Design review of a nanobody against Anaerococcus RusA

The target was the endodeoxyribonuclease RusA from Anaerococcus, possibly a single domain of the full protein. Its sequence was: MKLVLYGNPATKKNSMQIFKNPRTGQPFLTQSKRYKDYARDCGRQITGKYKKNIDYPINLKCVYYRKTKHRVDLTNLLAATCDILSDCGVIKDDNCKIVVSHDGSRVKYDKECPRVEIEIEKMNE

The site lay across several strands and an adjoining loop, a surface rich in charged side chains with tyrosines and valines among them. The starting binder was a nanobody (VHH) with this sequence: QLQLVESGGGLVQAGGSMRLSCAASRNIDDYHLGWHRQAPGKQRELVAKIIETRIVYADSVKGRFTISRDNTKNTVYLQMNSLKVEDTAVYYCAAERRLGDYEYWGQGTQVTVSS

None of these nanobodies was made or assayed, and all structures and effects on binding were computed. Residues are numbered sequentially along each chain, without an antibody numbering scheme.

In the starting model, the binder's CDR2 lay against target V4, Y6 and R115 and the loop bearing D110, E112 and C113. Its CDR3 reached target Y65, the basic K2, K61, R106 and K108, and the stretch from E117 to E119. Binder H32 in CDR1 hydrogen-bonded to target E117, and framework L46 rested against target E112. Each round mutated the best binder so far, called the parent, and was judged against it.

In round 1, T53->M + L99->F was predicted to destabilize the complex. Binder T53 in CDR2 had only grazed target Y6, but L99 in CDR3 had nestled among target K2, K61 and E117 to E119, with backbone hydrogen bonds to K61 and E117. A rigid phenyl ring may have fitted there less well than leucine. The variant could not be placed reliably, however, and neither mutation could be blamed alone.

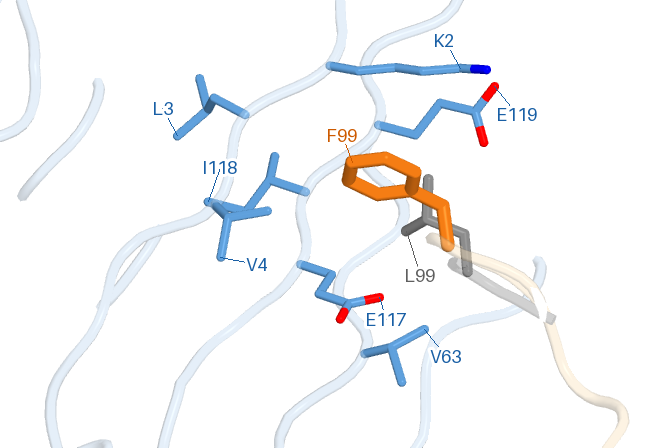
Binder L99->F near target K2, V4 and E117 to E119, with the old side chain gray, the new one orange and target residues blue. Dashes in these pictures mark polar contacts in a single prediction; the text goes by what most predictions agree on, which may be fewer bonds.

Round 2, R54->F + L99->K, was predicted to destabilize the complex greatly. Binder R54 in CDR2 had leaned on target Y6, and phenylalanine removed its charge and flexibility. Lysine at 99 put a positive charge where leucine had touched target K2 and K61, so repulsion was plausible, although no dependable model emerged to show it.

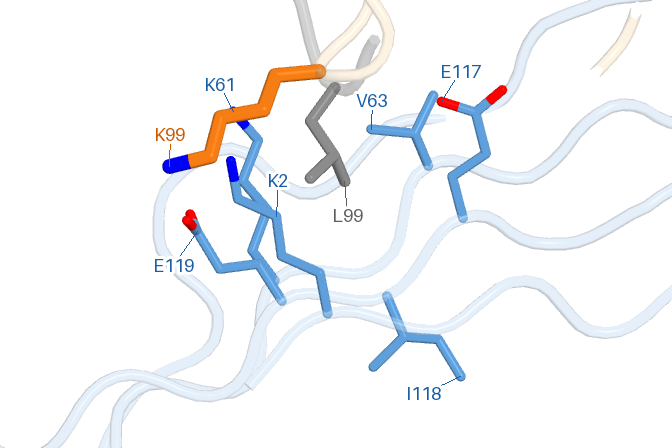
Binder L99->K, overlaid on the parent's pose, near target K2, K61 and E117.

For E52->Y + V56->D in round 3, the prediction was a much less stable complex. In the parent's CDR2, E52 had contacted target V4, while V56 lay against target E112 and C113. The variant's position was uncertain. Aspartate may have been repelled by target E112, tyrosine may have been too bulky beside target V4, or both.

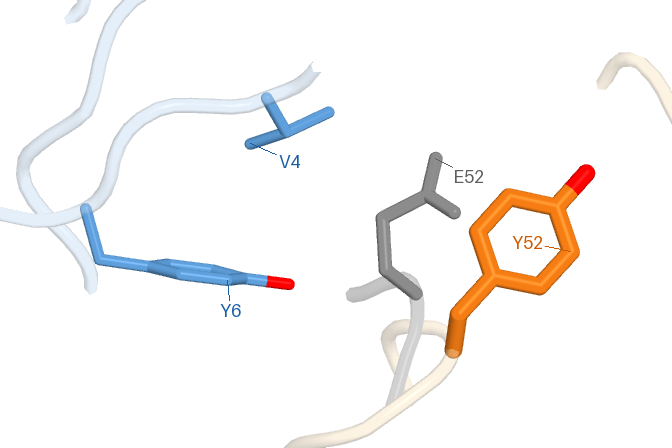
Binder E52->Y, overlaid on the parent's pose, beside target V4 and Y6.

Round 4 combined R54->I + L99->Y and was predicted to destabilize the complex severely. Isoleucine offered less reach toward target Y6 than arginine, and tyrosine brought a large ring to the leucine's place between target K2, K61 and E117. Either could have spoiled the fit, but the model gave no trustworthy new contacts.

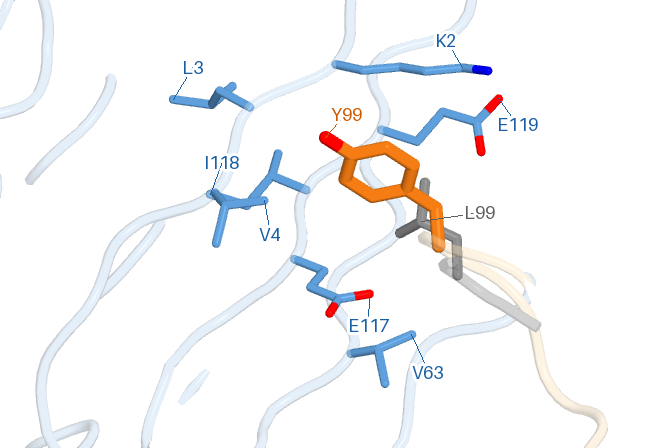
Binder L99->Y among target K2, V4, V63 and E117 to E119.

In round 5, I51->V + R98->E produced a large predicted destabilization. Binder I51 in CDR2 had packed against target C113 and R115 and made a backbone hydrogen bond to Y6, while R98 in CDR3 just brushed target E117. No clear binding arrangement remained. Valine removed only one carbon, so the charge reversal near an acidic target residue seemed the likelier cause.

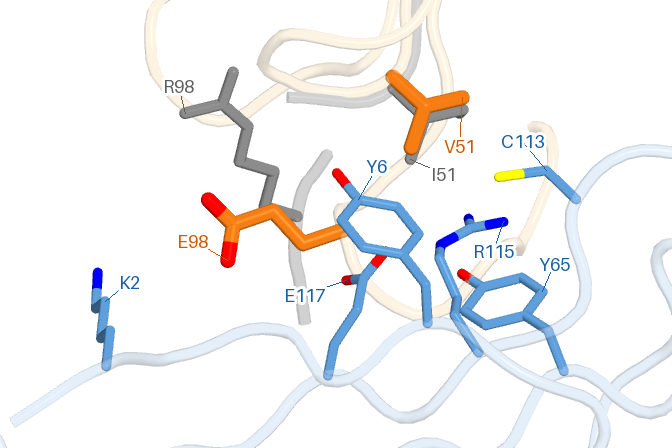
Binder I51->V + R98->E, overlaid on the parent's pose, with target Y6, C113, R115 and E117.

E52->R alone, in round 6, was predicted to destabilize the complex strongly. The glutamate had rested on target V4, and the arginine variant had no reliable placement. Its greater length may have crowded that spot, or its positive charge may have suited a site with so many basic residues poorly.

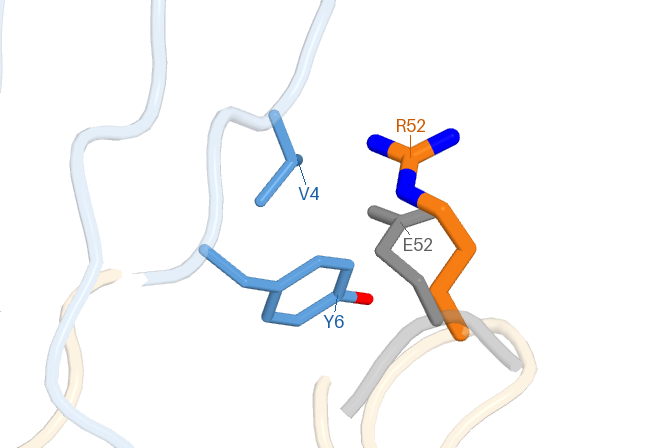
Binder E52->R, overlaid on the parent's pose, beside target V4 and Y6.

Round 7 introduced K49->Y, and the predicted complex was far less stable. This CDR2 lysine had formed a salt bridge with target D110, which a neutral tyrosine could not reproduce. With the new geometry unresolved, the lost charge pair was the simplest inference, though the ring's bulk could also have mattered.

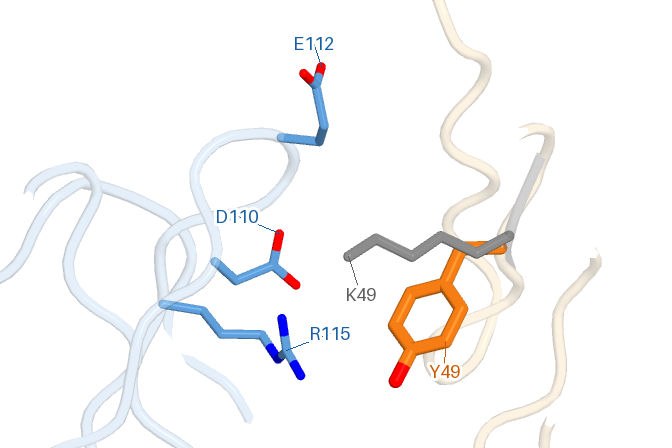
Binder K49->Y near target D110, E112 and R115.

E96->R + L99->N, in round 8, was expected to destabilize the complex greatly. Binder E96 in CDR3 had hydrogen-bonded to target Y65 and paired with target K108. Arginine set a like charge near that lysine, while asparagine gave up the nonpolar surface of binder L99. Both were plausible liabilities, and no convincing pose was found.

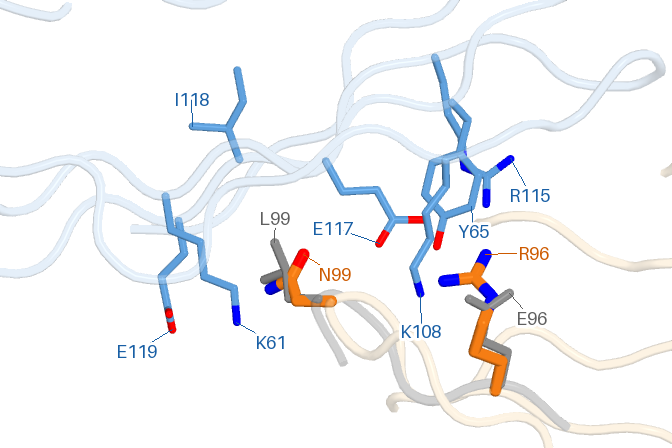
Binder E96->R + L99->N, overlaid on the parent's pose, with target K61, Y65, K108 and E117.

In round 9, D101->E left predicted stability essentially unchanged. The longer CDR3 side chain kept the salt bridge to target R106, and the residue added packing against R106 and a backbone hydrogen bond to target K108. The extra contacts brought no evident benefit, suggesting that either acid served. The starting design remained the parent.

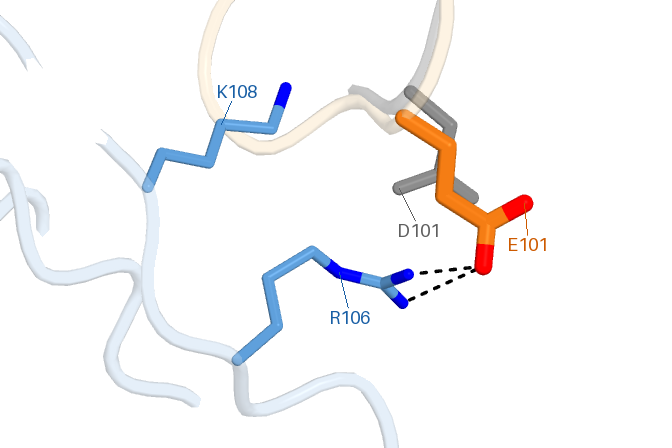
Binder D101->E beside target R106 and K108.

Round 10, I51->V + R98->L, was predicted to stabilize the complex. Binder V51 kept the isoleucine's contacts with target Y6, C113 and R115, and L98 settled against target E117, which arginine had only skimmed. Binder T53 also gained a backbone hydrogen bond to target Y6.

This variant differed from that of round 5 only at position 98, so leucine was clearly preferred to glutamate there, perhaps because it could cover the nonpolar stem of target E117 without repelling its charge. The gain over the parent could not be divided between the two mutations. Both were carried forward.

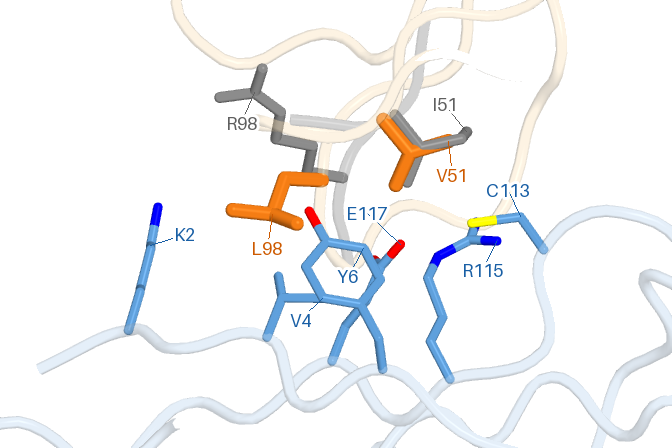
Binder I51->V + R98->L with target Y6, C113, R115 and E117.

G100->E, made on this new parent in round 11, was predicted to destabilize the complex. The CDR3 glycine had made a backbone hydrogen bond to target K108. Glutamate lost that bond and made only glancing contact with target Y65 and K108, although binder D101 gained a salt bridge to K108. The loop may have needed a backbone shape that glycine adopts most easily.

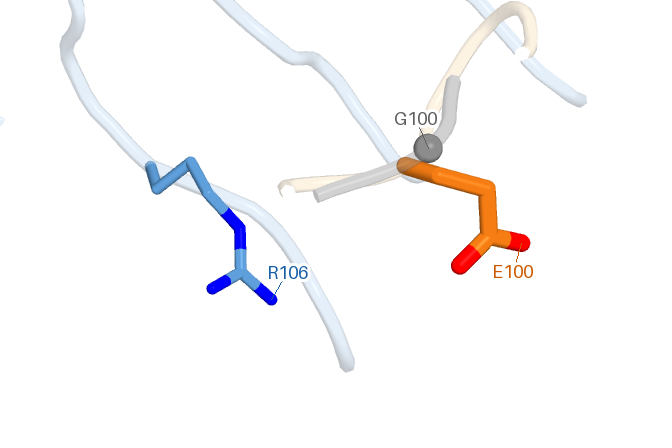
Binder G100->E near target R106.

Round 12, E52->S, was neutral for predicted stability. Serine made only faint contact with target V4 and Y6, where glutamate had packed against V4. Neither that packing nor the negative charge seemed essential, so arginine in round 6 had probably done harm through what it added. The parent was retained.

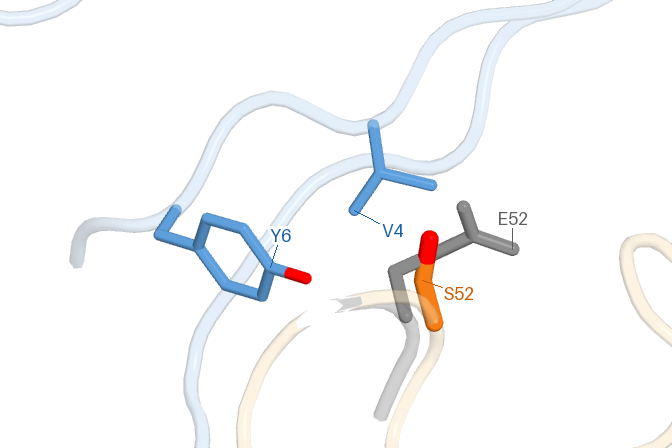
Binder E52->S beside target V4 and Y6.

With R54->Y + G100->N in round 13, the complex was predicted to be heavily destabilized. The pair replaced both the arginine lying on target Y6 and the glycine bonded to target K108, and the variant could not be positioned with confidence. Asparagine may have disturbed the loop, as glutamate seemed to, but its effect could not be separated from the tyrosine's.

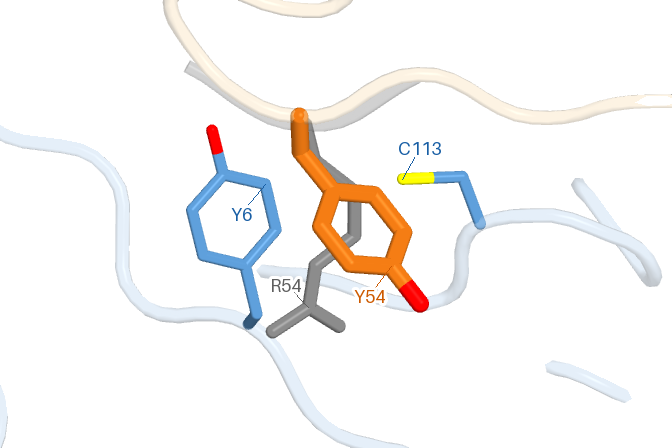
Binder R54->Y, overlaid on the parent's pose, near target Y6 and C113.

In round 14, D29->A + E52->D made no appreciable difference to predicted stability. Binder position 29 in CDR1 had no lasting contact with the target before or after. Aspartate at 52 stayed against target V4 and added a hydrogen bond to Y6, consistent with a position tolerant of small polar residues. Neither mutation was kept.

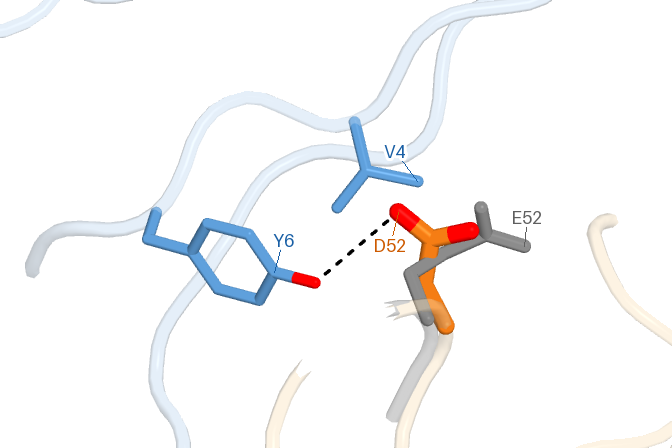
Binder E52->D beside target V4 and Y6.

Round 15, R54->S, was predicted to destabilize the complex sharply. Arginine had lain against target Y6, and with serine no credible pose remained. Arginine's long chain and flat, charged tip suit an aromatic ring, and serine offers neither. Losing them may also have contributed in rounds 2, 4 and 13, where phenylalanine, isoleucine and tyrosine each came with a second mutation.

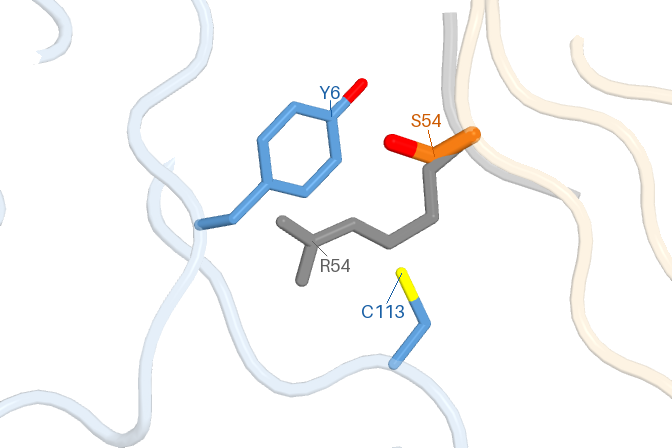
Binder R54->S, overlaid on the parent's pose, near target Y6 and C113.

In round 16, H32->N was predicted to stabilize the complex. Asparagine preserved the histidine's hydrogen bond to target E117, and binder V51 gained packing against target Y6. The smaller amide may have let the surfaces settle closer while still satisfying the target's carboxylate. This variant became the parent.

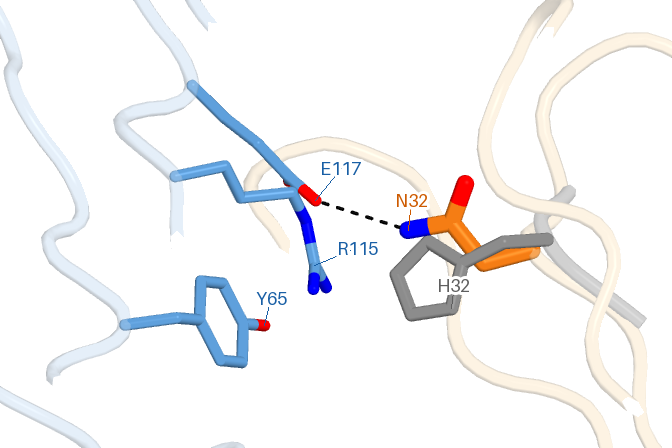
Binder H32->N near target Y65, R115 and E117.

Round 17, E52->S + E96->Q, left the predicted complex about as stable as the parent's. Binder S52 maintained contact with target V4, but Q96 lost the hydrogen bond to target Y65 and the salt bridge to K108, scarcely reaching either. Binder V51 also lost its packing on target Y6. New bonds may have compensated, since binder D101 formed a salt bridge with target K108 and binder T53 gained a hydrogen bond to target Y6. The mutations were not adopted.

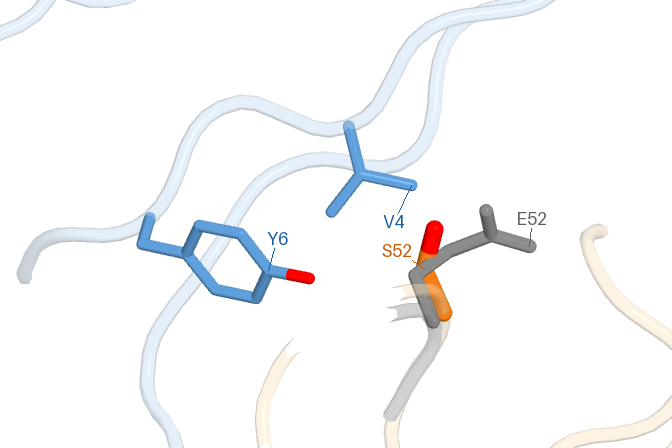
Binder E52->S next to target V4 and Y6.

The best design was the one from round 16, carrying H32->N + I51->V + R98->L. It was predicted to form a far more stable complex than the starting nanobody, with moderate confidence in the modelled interface. Its sequence was: QLQLVESGGGLVQAGGSMRLSCAASRNIDDYNLGWHRQAPGKQRELVAKIVETRIVYADSVKGRFTISRDNTKNTVYLQMNSLKVEDTAVYYCAAERLLGDYEYWGQGTQVTVSS

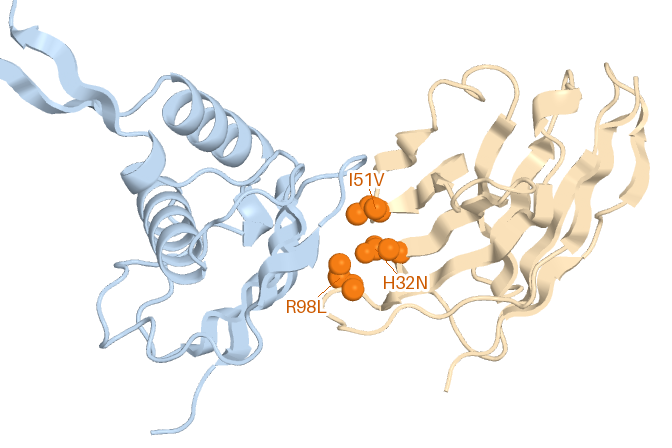
The whole final complex, with the target pale blue, the binder pale orange and the side chains changed by H32->N + I51->V + R98->L as orange spheres.

Overall, the predictions favored a binder whose CDR2 offered lysine at 49 to target D110 and arginine at 54 to target Y6, since a single replacement at either was very costly. Compact nonpolar residues at 51 and 56 covered the surface around target C113. Against target E117, the preferred combination was a small hydrogen-bonding amide at binder position 32 and leucine at 98, the latter tested only together with V51. In CDR3, L99 made the broadest contact, G100 bonded through the backbone to target K108, and acids at 96 and 101 met target K108 and R106. Either acid served at 101, glutamine was tolerated at 96 alongside S52, and position 52 accepted glutamate, aspartate or serine.

The predictions disfavored arginine at binder position 52 and glutamate at 98 or 100. They also argued against replacing L99, or placing tyrosine at 52, aspartate at 56, arginine at 96 or asparagine at 100, although that evidence came only from paired mutations. The favored binder kept its charge pairs and made modest reductions in side-chain size, without adding aromatic bulk or setting new charges beside like charges on the target.